Side-chain changes in a nanobody against a tRNA-intron lyase

A tyrosine sits in the short loop between a helix and a strand of the tRNA-intron lyase from Pleistophoridae, at a site that also includes other aromatic residues and a glutamate. This enzyme, possibly represented here by a single domain, is the target, and the binder is a 117-residue nanobody. All structures and binding effects described here come from computation, not from experiment.

Target sequence: MNHQKKLIRIKSYLTAAGYEISDGIKYGTDLLIYTHDKNKVHAKYACLAYDKQSYLSVVAVQRVVNGAGKILIFGDVKDDEVVFWRVERLSKRNEGDRMSGDNGG

Starting nanobody: QVQLQESGGGLVQAGGSLRLSCKASGIRVPYEQMTWYRQAPGKERELVALISPLGLTSTVDSVKGRFTISRDNVQNTVYLEMNNLKPEDTAVYYCNAGRPRSSPQYWGQGTQVTVSS

This is the structural model for those sequences.
């Protein structure tokens, strides 16, 4: 599935779930996601549609996003299902399952 | 009409495991923030775990590492896998559905979990 088709699917999912969204180009991402009325709060997440982005490009985007107090996430379509995962900094552990994190509240 | 039906509660020995289920109708589980709460006798209802429409989860510290929330979008069901159960986990467990910016919230009738000795 190409990037634009993924983005359409991701936007449709987010809207159906009741999130407000706007473009994320200021942060180098596809979308900003608001957990409340976007006129009253800052966006909590910045979202990239996953497209095998290079490590260095993700690190650069993550610095901008985190510097603005936002959480960087990927969105993708896997087996006809919209999925998301948090972009984490490298830790002393290597890879974890992208769906295994307990983020805390 | 929205309905949430909890199941999987029961009596279990300390150190044991249970898996609670919350089957939903009238809503689509992936579009809701699904939350498990519990209420012990004489105590206020407390949050245990949640899963957002983004699939991101959160658990309260007292159950972190022992309880896991998950969902099955095909079955329209949310689960709470409870391991290494302790007597203090004894409570009625409730499933709740709500959207990030919307009301109303919906509640199930609850399922009793009793952890002995």

Residues are numbered sequentially along each chain, not by an antibody scheme. Every substitution is in one of the nanobody's binding loops, CDR1, CDR2 or CDR3. Each trial is made on the running best and compared with it, beginning with the starting nanobody, which the model cannot place reliably on the target.

Trial 1 makes L56→F in CDR2, and predicted binding is far stronger. The nanobody now has a well-defined position, with its F56 resting against the target's Y45, I73, F84, W85 and R86, all on strands. A broad, flat ring probably covers this largely aromatic and hydrophobic patch better than a branched leucine can. This design becomes the running best.

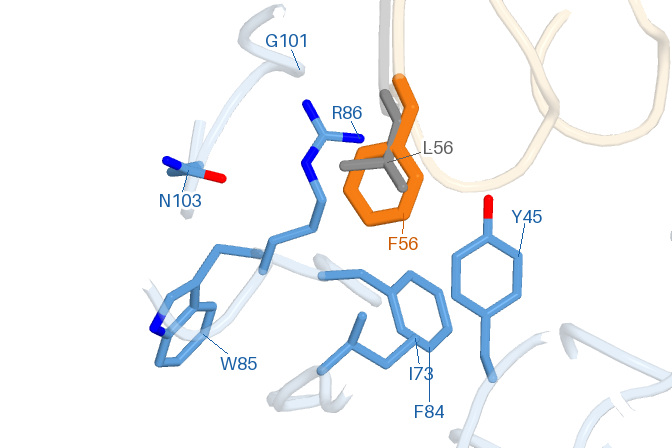
L56→F beside target Y45, I73, F84, W85 and R86, with the old side chain gray, the new one orange and target residues blue. Each close-up shows one of several predicted models, with close polar atoms joined by dashes; the text goes by what most predictions agree on, which may be fewer bonds.

Trial 2 combines L54→Y, G55→S and S58→D in CDR2, which together are predicted to impair binding severely. No reliable pose remains. Of the three original residues, only L54 has steady contacts, nestling among the target's Y19, Y45 and F84. A larger, hydroxyl-bearing ring may fit poorly there, though losing glycine's flexibility or adding a charge could also matter.

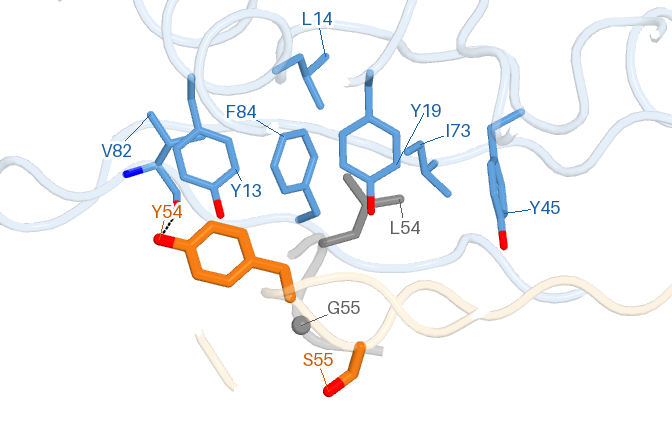
L54→Y and G55→S near target Y19, Y45 and F84.

Trial 3 tries Y31→N, T59→M and R101→K, one in each loop. By the model, the variant is much less likely to bind, and its placement is uncertain. In the running best, Y31 lies against the target's helix at Y13, A16 and A17. Nanobody R101 forms a salt bridge with target E20, hydrogen-bonds to the G18 backbone and leans on T35 and H36, while T59 has no lasting contact. Small, polar asparagine plausibly gives up the helix packing, but its share of the loss is unknown.

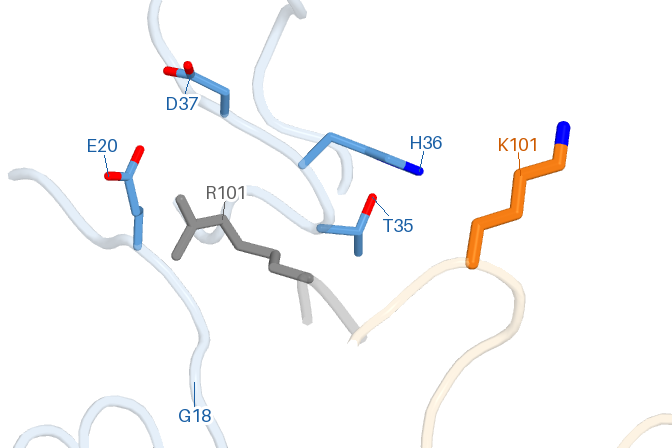
R101→K, overlaid on the earlier pose, with target G18, E20, T35 and H36.

Trial 4 introduces P100→Y in CDR3 and leaves predicted binding about the same. The proline sits against target Y19, whereas the tyrosine reaches target T35 and H36. The pose shifts, and nanobody R101 loses its hydrogen bond to the target's G18 backbone. Gains and losses appear to cancel, and the running best keeps P100.

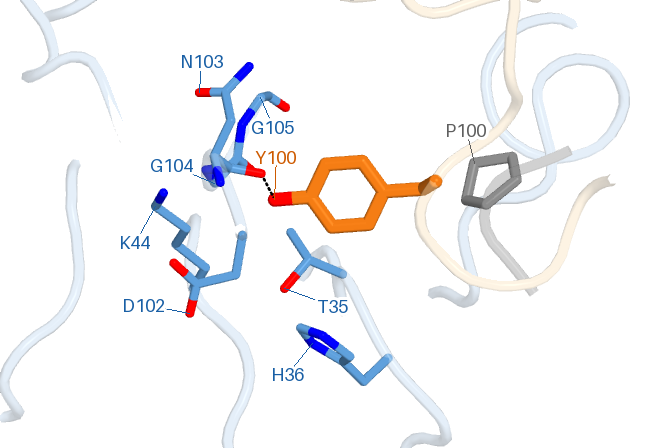
P100→Y with target T35 and H36.

With P30→Q, L54→F and R101→M in trial 5, predicted binding is much weaker. The model finds no convincing arrangement for the pair. Nanobody P30 normally lies against target Y13 and hydrogen-bonds to it through its backbone, and glutamine may loosen that part of CDR1. The variant also puts a ring in the leucine's niche and removes the charge that pairs with target E20, so several causes are possible.

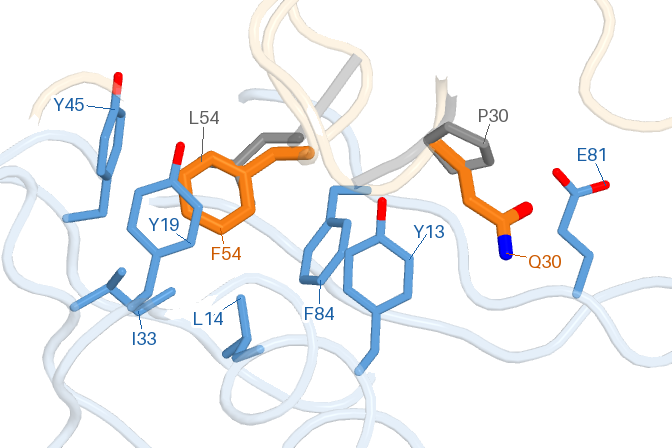
L54→F and P30→Q near target Y13, Y19, Y45 and F84.

Trial 6, T57→K in CDR2, makes no appreciable difference to predicted binding. The threonine grazes target G101, and the lysine only brushes target D102. Opposite charges may add little when they meet so lightly at the edge of an interface. T57 stays.

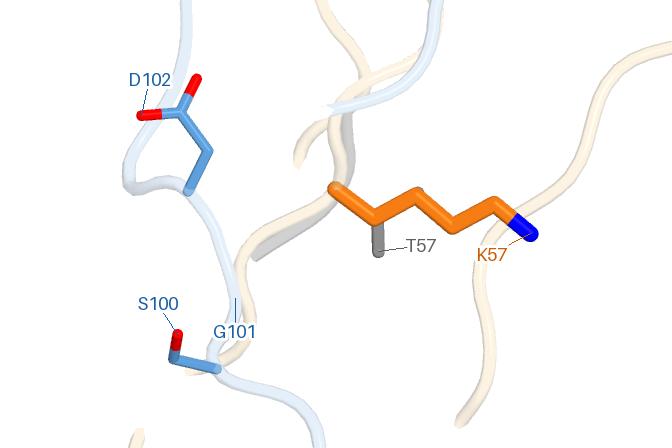
T57→K beside target S100, G101 and D102.

In trial 7, F56→I is predicted to impair binding. The pose moves, and of the phenylalanine's partners on the target, isoleucine keeps only Y45. Since this is a lone substitution, it suggests that hydrophobicity is not enough at nanobody position 56, and that the ring's reach and shape matter. The phenylalanine is retained.

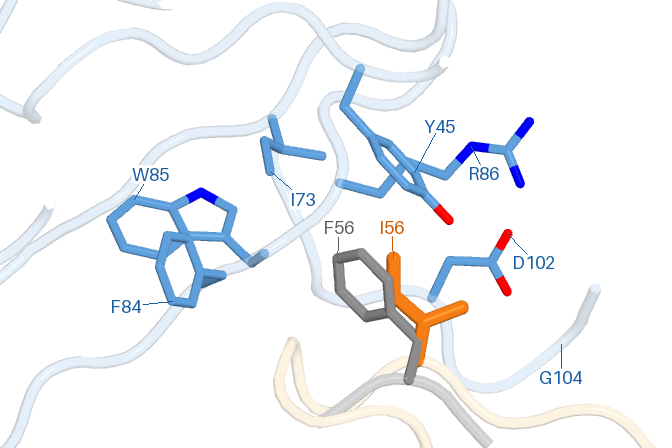
F56→I with target Y45, I73, F84, W85 and R86.

Trial 8 brings together F56→L, S58→E and, in CDR3, S103→E, and predicted binding is weaker. Leucine reaches only the target's Y45 and W85. Nanobody E58 gains a salt bridge to target K44, while E103, like the serine before it, finds no regular partner. Elsewhere, nanobody R99 settles against target A17 and P30 loses its packing on target Y13. The new contacts seemingly fail to repay those lost, and the variant is dropped.

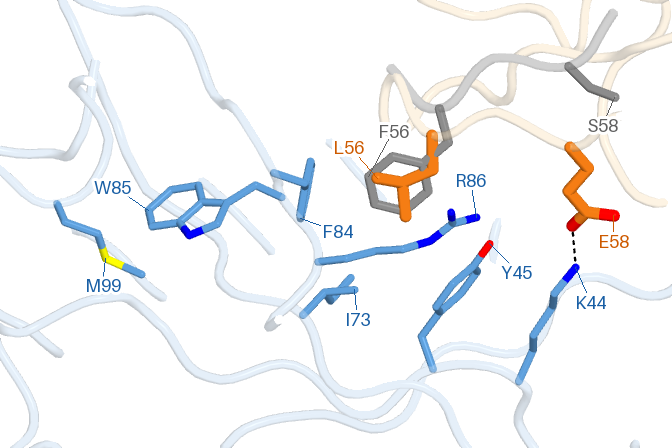
F56→L and S58→E near target K44, Y45 and W85.

Trial 9 pairs G55→P with T57→S, leaving the nanobody far less likely to bind, by the model. It no longer docks in a dependable way. Contacts do not explain this, since G55 has no steady ones and T57 only skims target G101. Proline restricts the backbone, however, and might distort the turn that presents the nanobody's L54 and F56.

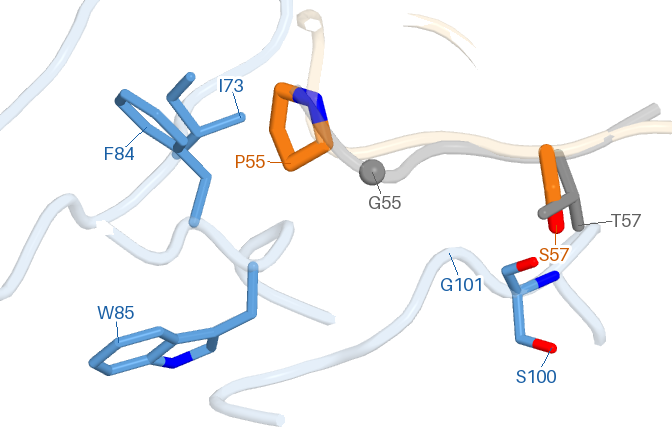
G55→P and T57→S, overlaid on the earlier pose, near target I73, F84, W85 and G101.

Trial 10 applies Y31→L, P53→L and L54→W, and predicted binding falls sharply. The variant has no trustworthy pose. In the running best, P53 of CDR2 fits against the target's A17 and Y19, and its backbone hydrogen-bonds to target Y13. Larger side chains at nanobody positions 53 and 54 could crowd this surface, while leucine at 31 lacks the ring that covers the helix.

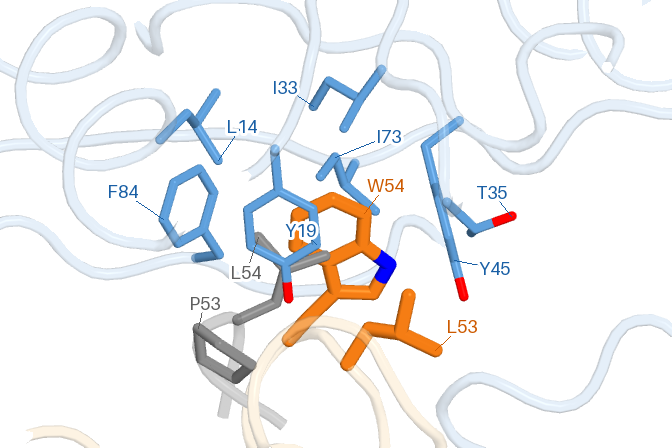
L54→W and P53→L among target L14, Y19, Y45 and F84.

The CDR2 substitutions of trial 11, P53→M, F56→N and T57→H, are predicted to impair binding greatly. The model cannot settle on a position for the nanobody. Asparagine is a poor chemical match for the target's aromatic patch, which fits the earlier results at position 56, but the loss of the compact, rigid P53 may contribute too.

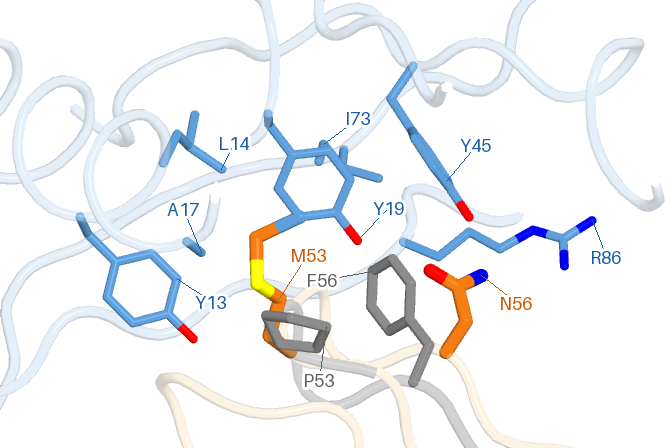
F56→N and P53→M near target A17, Y19, Y45 and I73.

For trial 12, with P30→E, P53→W and L54→I, predicted binding is far weaker. The pose is unresolved. Both nanobody prolines that hydrogen-bond through their backbones to target Y13 are gone, and tryptophan may be too bulky for the space beside target A17 and Y19. The milder change to isoleucine cannot be judged in this company.

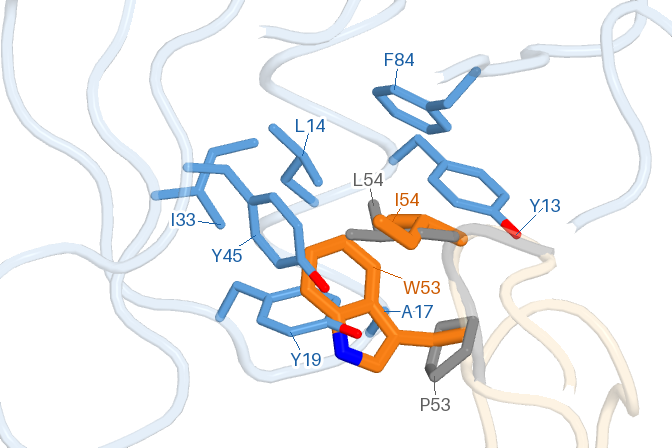
P53→W and L54→I, overlaid on the earlier pose, with target Y13, A17, Y19 and F84.

Trial 13 joins E32→F in CDR1 with R101→I in CDR3, and the pair is predicted to improve binding greatly. Isoleucine gives up arginine's salt bridge to target E20 and hydrogen bond to target G18, but still packs against E20, T35 and H36 and adds target Y19. Nonpolar packing may be worth more here than an exposed ion pair that competes with water. Neither residue at nanobody position 32 holds a steady contact, but an indirect effect is possible, so the credit cannot be divided. Both substitutions enter the running best.

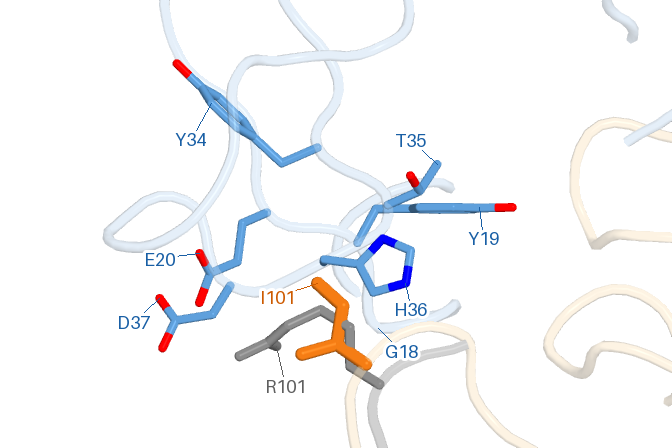
R101→I with target Y19, E20, T35 and H36.

Trial 14 makes R28→L and Q33→N in CDR1 and P104→E in CDR3. The result is more likely to bind, by the model. Nanobody N33 lightly touches the target's Y19 and G105, where glutamine had no stable contact, and positions 28 and 104 have none before or after. Such small contact changes do not account well for the gain, which may involve loop shape or overall charge. All three are carried forward as the new running best.

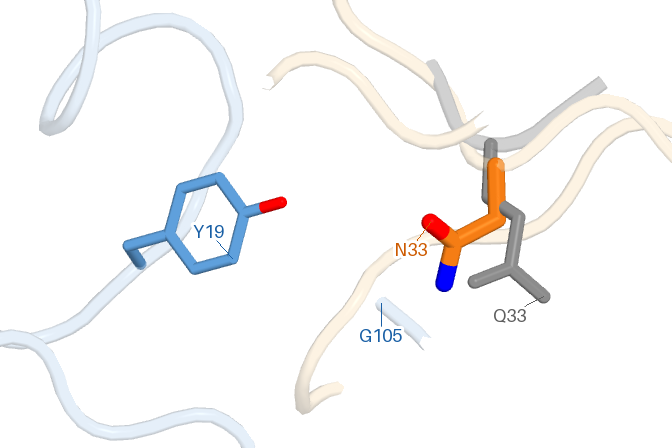
Q33→N beside target Y19 and G105.

In trial 15, T57→Y, S58→L and I101→K make predicted binding much weaker. Lysine restores a salt bridge with target E20 and stays against H36, but loses target Y19 and T35. Nanobody positions 57 and 58 lose their faint contacts around target D102, the pose shifts, and nanobody R99 no longer hydrogen-bonds to the target's A17 backbone. Pairing with the glutamate is not enough to sustain this combination.

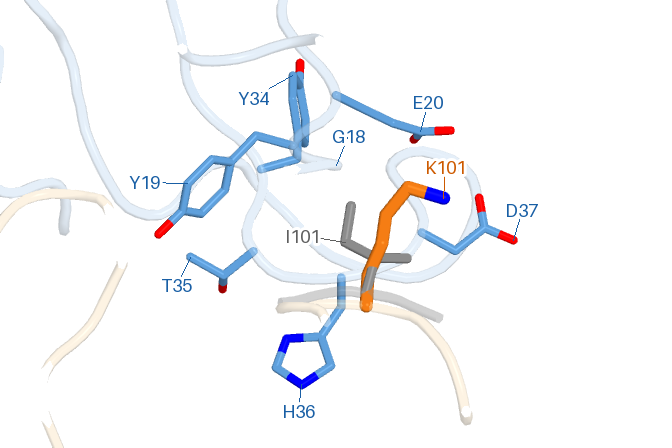
I101→K with target Y19, E20, T35 and H36.

Trial 16 changes CDR1 with P30→Q and Y31→F, which are predicted to impair binding heavily. The nanobody repositions, and neither new residue keeps a steady hold on the target, where the old pair covered Y13, A16 and A17. Phenylalanine preserves the ring, so the proline's rigidity, the tyrosine's hydroxyl or both may be important.

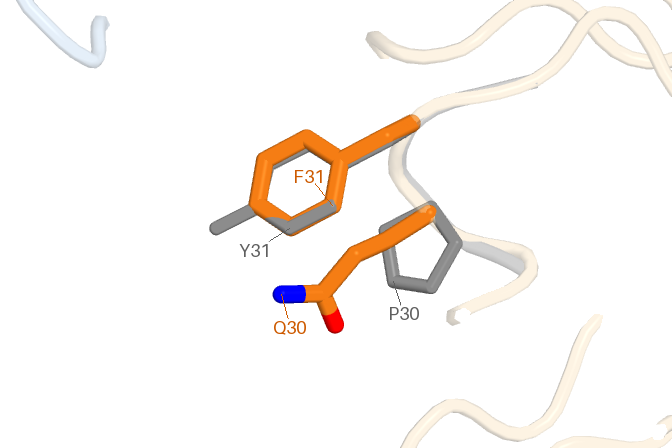
Y31→F and P30→Q, with the old binder overlaid on the new pose and no target residue near enough to draw.

With Y31→I and N33→S in trial 17, the nanobody is much less likely to bind, by the model. It cannot be positioned with confidence. Because N33 only skims target Y19 and G105, the loss of tyrosine's broad contact with the target helix is the likelier cause, though the two changes are not separated.

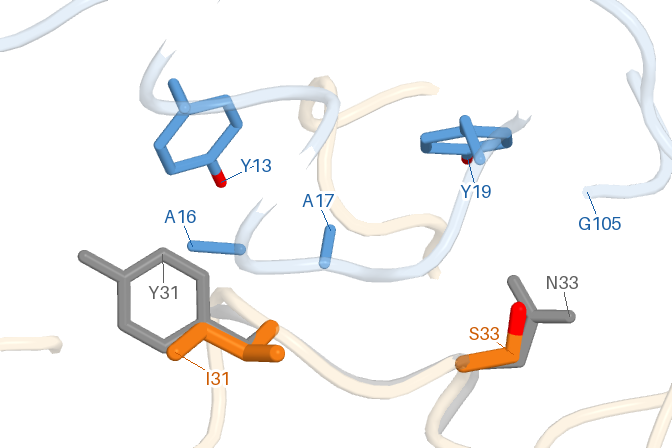
Y31→I and N33→S, overlaid on the earlier pose, with target Y13, A16, A17, Y19 and G105.

The best design overall is that of trial 14, carrying R28→L, E32→F, Q33→N, L56→F, R101→I and P104→E. Its predicted binding is far stronger than that of the starting nanobody, and its interface is modelled with confidence.

Final nanobody: QVQLQESGGGLVQAGGSLRLSCKASGILVPYFNMTWYRQAPGKERELVALISPLGFTSTVDSVKGRFTISRDNVQNTVYLEMNNLKPEDTAVYYCNAGRPISSEQYWGQGTQVTVSS

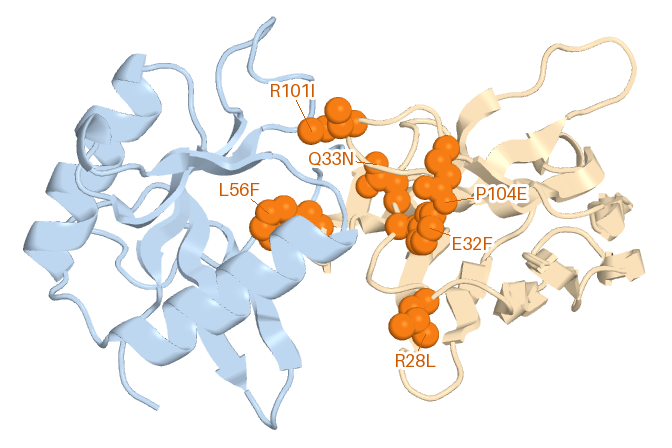
The final complex, with the target pale blue, the nanobody pale orange and side chains that differ from the start as orange spheres.

The predictions favor a binder that covers this target with well-fitted, mostly nonpolar side chains. The clearest preference is for an aromatic ring at nanobody position 56, where phenylalanine spans the target's Y45, I73, F84, W85 and R86 and outperforms both leucine and isoleucine. Target Y19 is surrounded by the nanobody's P53, L54, P100 and I101. Compact hydrophobic residues appear to suit 53 and 54, and isoleucine at 101 is favored in combination with F32. Along the target helix, the model favors keeping nanobody P30 and Y31, together with the hydrogen bonds from the P30 and P53 backbones to target Y13 and from nanobody R99 to the backbone of target A16 and A17.

The changes to avoid, by the same predictions, are a smaller or polar residue at nanobody position 56, added bulk at 53 or 54, and replacement of P30, Y31 or G55, although all but the first warning rest on combined substitutions. Positions 57 and 100 each tolerate the one substitution tried there alone, without predicted gain. Salt bridges to target E20 or K44 do not appear worth having at the cost of close packing.